The target is a DUF4890 domain-containing protein from Chitinophagaceae.

Target sequence: MKKLILLFVLFSIGTTTNAQDFKAMQRSQEKTIKTAYKKKKVTEVEYEKLMREQEVIKQTIEKYEADKNLDPHEKNVIQDKLDRAERRLKRYKTNSERY

Starting antibody Fv, numbered sequentially along each chain: VH: QVQLVQSGAEVKKPGSSVKVSCKASGGSFSKFANGWVRQAPGQGLEWMGVIYPSYGRTDYPQRFQGRVTITADESTATAYMELRSLRSDDTAVYYCARFGFDPGTGRYKYYWGQGTLVTVSS VL: DIQMTQSPSSLSASVGDRVTITCRASDMIDAFVNWYQHKPGEAPKLLIYSAFFLQTGVPSRFSGSGSGTDFTLTINNLQPEDFATYYCQQDEDNAYSFGGGTKVEIK

Predicted complex (target, then binder):
């Protein structure tokens, strides 16, 4: 019973992951970057680099959604870009650079 | 439209220093970085460093560390690049650039000065 | 400082050709690559920023591709005004290093 319910949930989630989900993740990450800049946790140059990276992520999602369905490779590319951007933000918040 | 006007050509002796100015007009001076690039005769483009006027922060590549100083004066919208201990292979055209990504428009902004020839000879 | 290795150093091409120029970074730079056109007596001109994005006013026959450490500038349907020297530049770190340049000459 539990295994069947879990399998059904995983199957449904896996088949419904879409470009809108990635767009929401990107918007959330962008908001986190803007907050870090407002709180002076990243420098102006770091903020500009982070925001250019966000534009690349947005354009990648838009490019891949052209056929409505993201394939597994496209999802991995988008996820990798989001992960790299998150690591960059963490690096910038903890480096020795100052305002 | 943003315009960058650099100071005029200079002739210098080895061992001296040079200070090139780059005055910006139009747009906001403090929101963009000011970078410096040079090209020696027969050579490629070479990045020399940058200043971020809002915070006064500078960054230099290793080969120029200790020889170059970049400064900015917000009140006159002018950036300066000083290169010390000049050698003959510092003969080059020096360009200033003003650049940054504008998050409001989603566009990258990049503007160049006209270049300043610095000749180093004995 | 991150180094950029650009190839070829020069090439000969005819009007209408497709030209490909490559850059390799000494470390991971994601999409932090800019491409410039430089003609004698003029300031450099930004063509492509963030590896992919065409600067305002640049013809669509220019395109950029790549990620990580390997990047390509492509010029389709080469025009007489495209004979120039082309440079990549990384802006991932604060050294903003240029590649050595590629001179595109008339065959």

All structures and outcomes here are computed rather than measured, so real binding may differ.

What happens if we make heavy-chain Y55K+G100H+F101D?

Result: Predicted binding is far weaker. In the starting design, heavy-chain Y55 rests against target E44 and Y99, heavy-chain G100 grazes target E48, and heavy-chain F101 lies on target M51 and R52. The variant cannot be placed reliably on the target. Trading two aromatic rings for charges may remove useful packing, but no single mutation can be blamed.

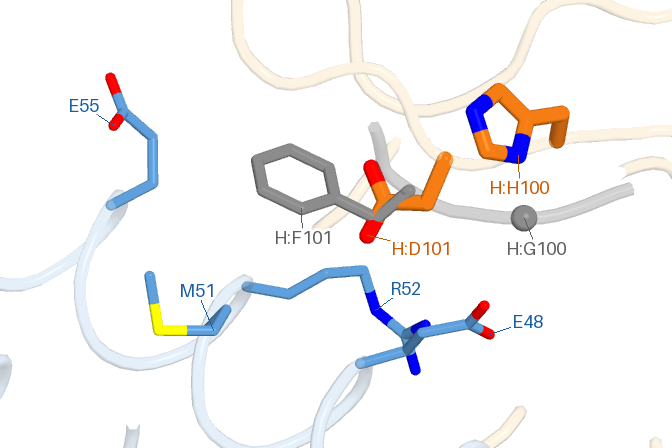
Heavy-chain G100H+F101D near target E48, M51, R52 and E55, with old side chains gray, new ones orange and target residues blue. Dashes in these pictures mark polar contacts in a single prediction; a bond that most other predictions lack is treated as absent in the text.

How does heavy-chain Y108F + light-chain D91I fare?

Result: It comes out far behind in the prediction. Heavy-chain Y108 originally leans on target R52, while light-chain D91 forms a salt bridge with that arginine and a backbone hydrogen bond to target K49. Isoleucine cannot pair with a charge, which is a plausible cause, though the variant yields no dependable complex to inspect.

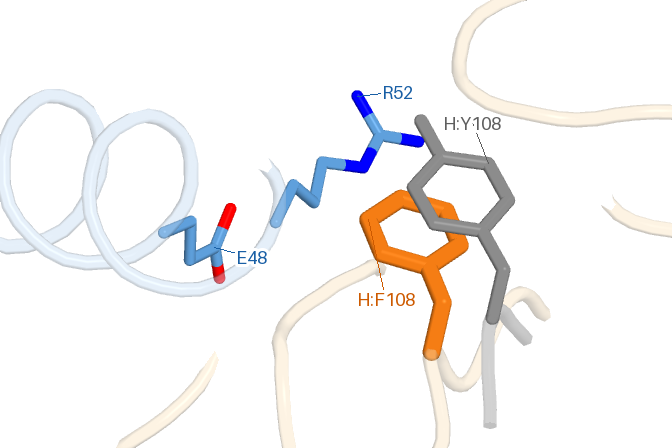
Heavy-chain Y108F beside target E48 and R52.

What would you expect from heavy-chain Y52F+P103V + light-chain F53M?

Result: Predicted affinity is higher, and this variant becomes the parent sequence. Where heavy-chain P103 only brushed target Y47, valine settles against both Y47 and M51. Heavy-chain F52 keeps the contact with target V45. Light-chain M53 retains target Q59 but gives up the ring's contacts with E55 and V56. The valine's added hydrophobic packing is a likely contributor, although the three mutations are not tested separately.

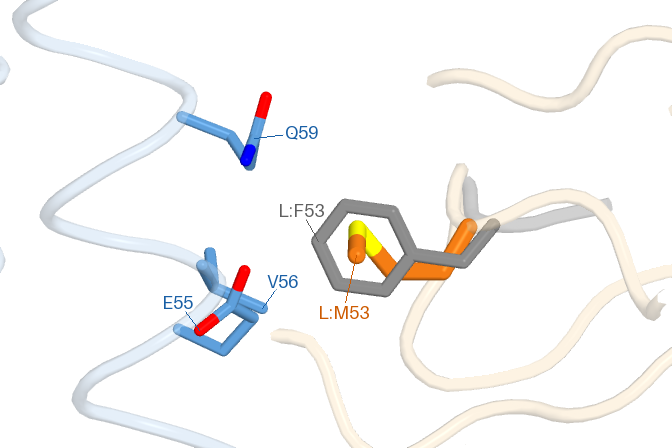
Light-chain F53M beside target E55, V56 and Q59.

Where does heavy-chain F101M + light-chain S50N+E92Q take this new parent sequence?

Result: Predicted affinity is lower. Light-chain Q92 keeps the backbone hydrogen bond to target K49 but loses glutamate's salt bridges to target R88 and R91. Heavy-chain M101 still covers target M51 and R52, and light-chain N50 still hydrogen-bonds to that arginine. The lost charge pairing may outweigh the gains, which include a salt bridge from heavy-chain R107 to target E55.

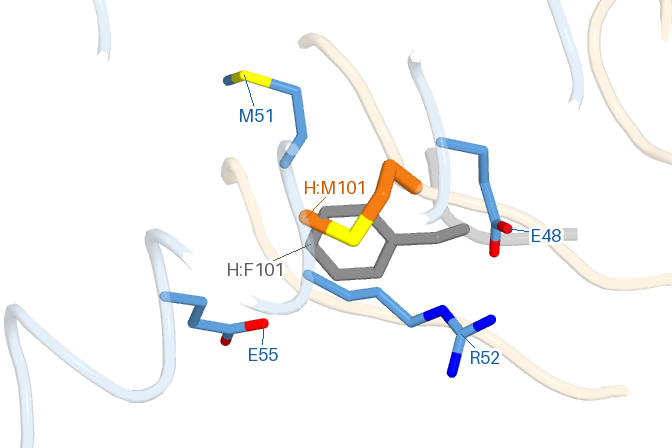
Heavy-chain F101M among target E48, M51, R52 and E55.

Suppose we try heavy-chain R57S + light-chain D30R?

Result: The pair is predicted to destabilize the complex greatly. Heavy-chain position 57 has no lasting contact with the target before or after. Light-chain D30, despite lying near the like charge of target E53, forms salt bridges with target R84 and R88. Arginine puts a positive charge beside both, so attraction probably turns into repulsion. The hydrogen bond from light-chain N94 to target K49 also disappears.

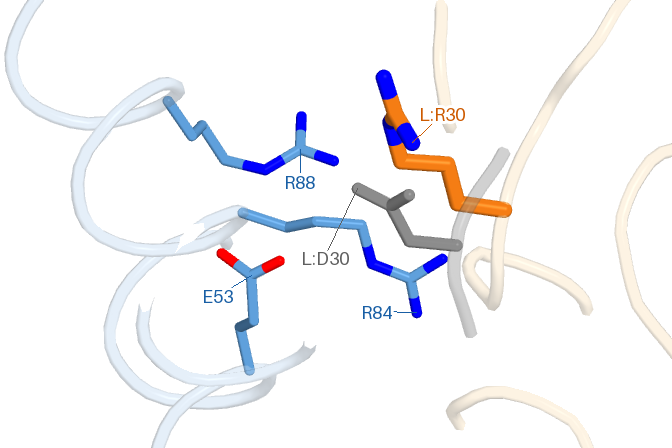
Light-chain D30R near target E53, R84 and R88.

What follows when three aromatic residues turn polar, in heavy-chain Y55N + light-chain F32E+F52N?

Result: Predicted binding is much weaker. In the parent sequence, heavy-chain Y55 meets target T43 and E44, light-chain F32 spans target K49, R52, E53 and R88, and light-chain F52 covers target V56 and Q59. The variant has no trustworthy bound arrangement, perhaps because smaller polar groups cannot replace so much flat packing surface.

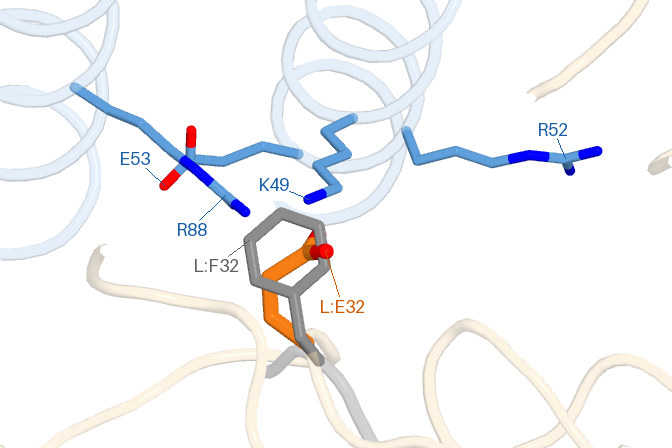
Light-chain F32E among target K49, R52, E53 and R88.

And heavy-chain Y55R on its own?

Result: This variant comes out behind in the prediction. The arginine lies against target Y99 and hydrogen-bonds to its backbone, abandoning the tyrosine's contacts with target T43 and E44. A hold on the very end of the target chain seems to be worth less than the packing it replaces.

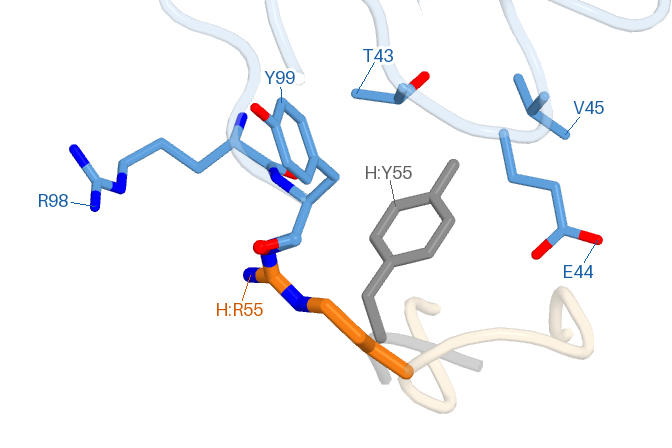
Heavy-chain Y55R with target T43, E44, V45, R98 and Y99.

What does light-chain F32Q do by itself?

Result: Predicted affinity is far lower. Glutamine offers a hydrogen bond to target R52 in place of the ring's packing across target K49, R52, E53 and R88, and light-chain S50 loses its own bond to target R52. Lysine and arginine carry long hydrocarbon stems beneath their charges, which may explain why this highly charged patch suits a phenyl ring.

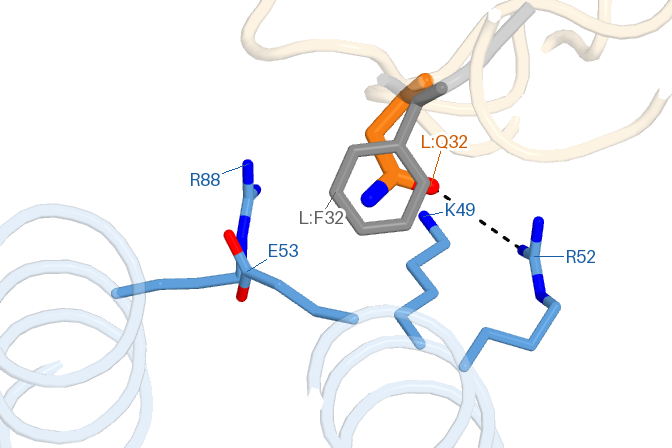
Light-chain F32Q among target K49, R52, E53 and R88.

How about light-chain D93T?

Result: Predicted binding is stronger, and the mutation joins the parent sequence. It removes a negative charge, but aspartate and threonine alike make only glancing contact with target K49. The contacts do not explain the gain.

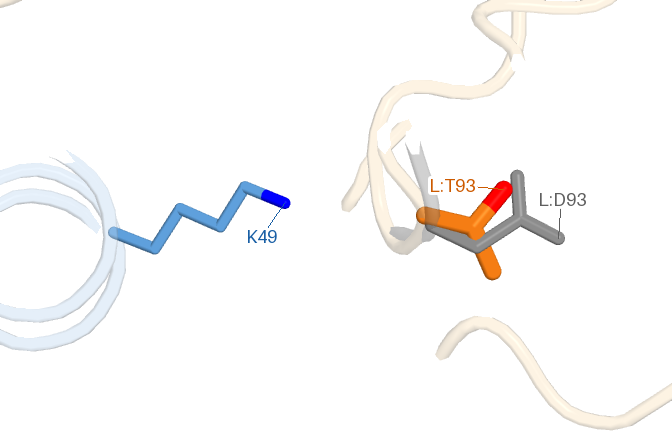
Light-chain D93T beside target K49.

What do we get from heavy-chain F52Y+Y55R+F101L?

Result: The variant falls far behind in the prediction. Heavy-chain Y52 stays on target V45, while heavy-chain R55 again leaves target T43 and E44 for Y99. Heavy-chain L101 keeps target M51 and R52 but no longer reaches E55, and heavy-chain V103 loses its packing against target Y47 and M51. The arginine was unfavorable alone, and thinner packing by the third heavy-chain loop may add to that cost.

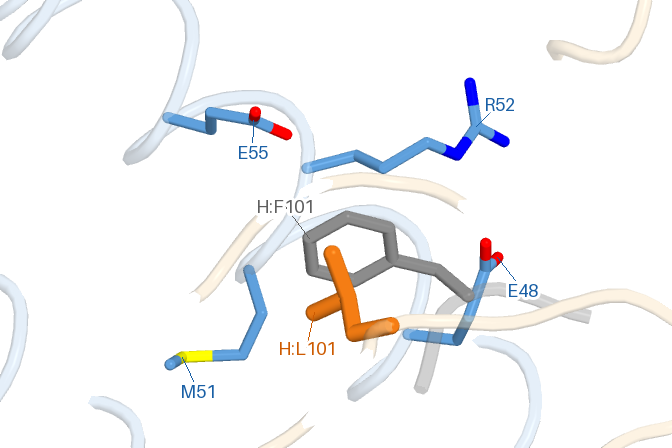
Heavy-chain F101L among target E48, M51, R52 and E55.

Which way does heavy-chain F32L + light-chain S50G go?

Result: These mutations are predicted to destabilize the complex. Heavy-chain position 32 makes no consistent target contact with either residue. Light-chain G50 lacks the hydroxyl for serine's hydrogen bond to target R52 and merely skims target V56. That missing bond could account for the loss, though an indirect effect of the heavy-chain mutation remains possible.

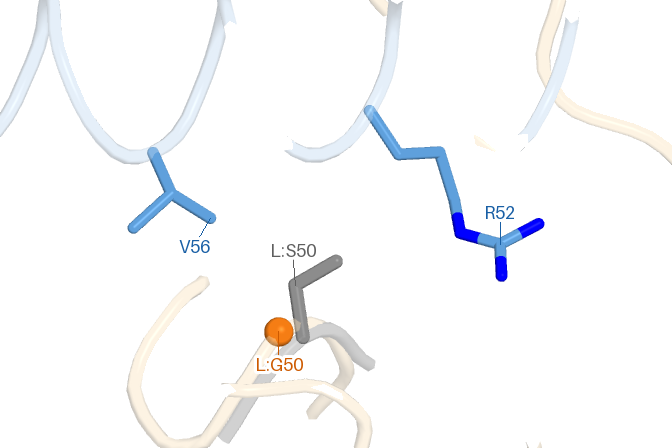
Light-chain S50G near target R52 and V56.

What about heavy-chain Y55E + light-chain V33L?

Result: The pair comes out ahead in the prediction, and both mutations enter the parent sequence. Heavy-chain E55 fits against target T43 and V45, hydrogen-bonding to the former and to the backbone of the latter. Heavy-chain K31 also gains a salt bridge with target E44. Light-chain position 33 has no steady contact either way, so the new polar network is the likelier explanation, although the leucine may contribute from within the antibody.

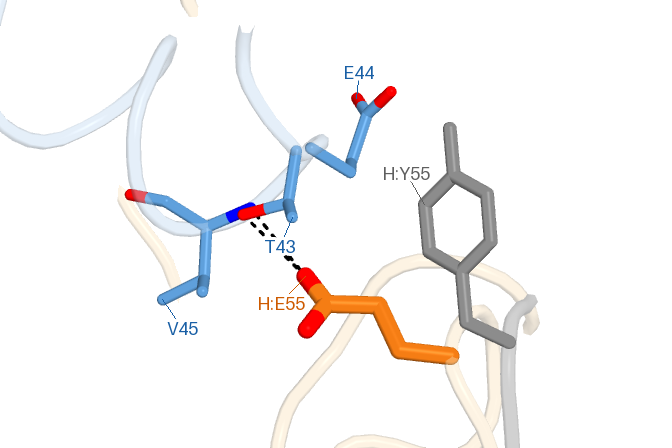
Heavy-chain Y55E beside target T43, E44 and V45.

How does the complex respond to light-chain S50F?

Result: Predicted binding becomes far weaker. The ring gains packing against target E53 and V56 but forfeits the hydrogen bond to target R52. Farther away, the salt bridge from heavy-chain K31 to target E44 is lost, as is the contact of light-chain M28 with target R84. The added bulk may shift how the whole antibody sits.

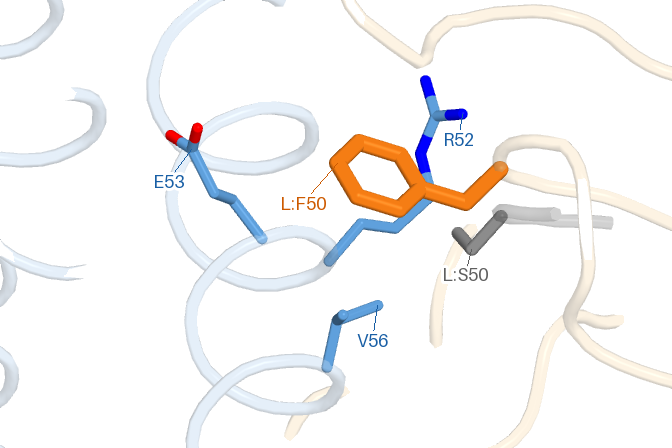
Light-chain S50F near target R52, E53 and V56.

What is your guess for heavy-chain F52Y+P53L+G104K?

Result: Predicted affinity is about unchanged, and the parent sequence is kept. Either ring at heavy-chain position 52 rests on target V45, and heavy-chain positions 53 and 104 remain without stable target contacts. Heavy-chain F101 picks up target M51 while heavy-chain K31 loses its salt bridge to target E44, changes that may offset each other.

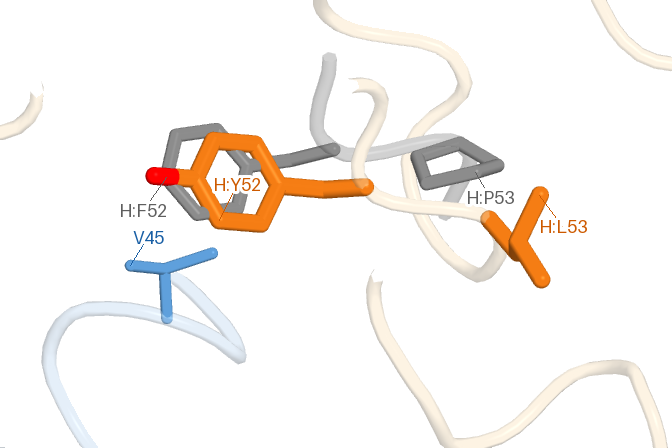
Heavy-chain F52Y+P53L near target V45.

What comes of heavy-chain K31R+F52M + light-chain D30W?

Result: Predicted affinity is much lower. Heavy-chain R31 preserves the salt bridge to target E44, and heavy-chain M52 still touches target V45. Light-chain W30 lies against target R84 but cannot reproduce aspartate's salt bridges to R84 and R88. Heavy-chain E55 also loses its bond to the backbone of target V45. As with light-chain D30R, removing the acid is a reasonable suspect, though neither variant isolates it.

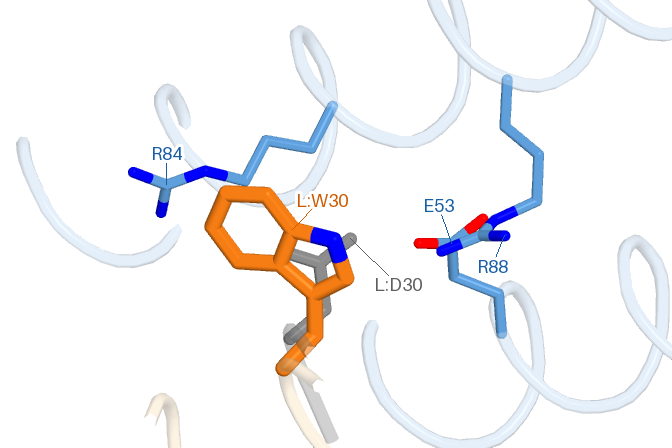
Light-chain D30W near target E53, R84 and R88.

The best design overall carries heavy-chain Y52F+Y55E+P103V and light-chain V33L+F53M+D93T, and its predicted binding is far stronger than that of the starting antibody.

Final sequence: VH: QVQLVQSGAEVKKPGSSVKVSCKASGGSFSKFANGWVRQAPGQGLEWMGVIFPSEGRTDYPQRFQGRVTITADESTATAYMELRSLRSDDTAVYYCARFGFDVGTGRYKYYWGQGTLVTVSS VL: DIQMTQSPSSLSASVGDRVTITCRASDMIDAFLNWYQHKPGEAPKLLIYSAFMLQTGVPSRFSGSGSGTDFTLTINNLQPEDFATYYCQQDETNAYSFGGGTKVEIK

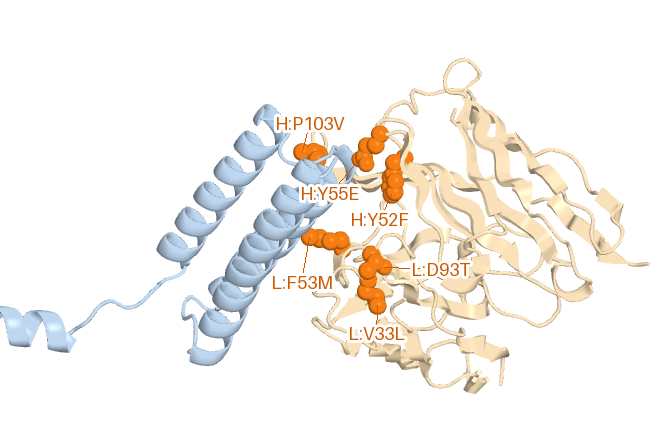
The whole final complex, with the target pale blue, the antibody pale orange and side chains that differ from the start as orange spheres.

So what does this target want from a binder? Around target R52, the predictions favor an aromatic ring at light-chain position 32 and a small hydrogen-bonding serine at light-chain position 50, both supported by single mutations. They also favor acids facing the target's arginines: light-chain D30 for target R84 and R88, light-chain D91 for target R52, and light-chain E92 for target R88 and R91. That evidence comes from combined mutations and is less certain.

On the heavy chain, the favored design has glutamate at position 55, bonding to target T43 and the V45 backbone, and lysine at position 31, pairing with target E44. Hydrophobic heavy-chain F52, F101 and V103 together cover target V45, Y47, M51 and R52. Threonine is preferred to aspartate at light-chain position 93, for reasons the contacts leave open.

The predictions argue against neutralizing or reversing the salt-bridging acids, placing arginine at heavy-chain position 55, crowding light-chain position 50, or trading a broadly packed ring for a polar side chain simply because the target surface is charged.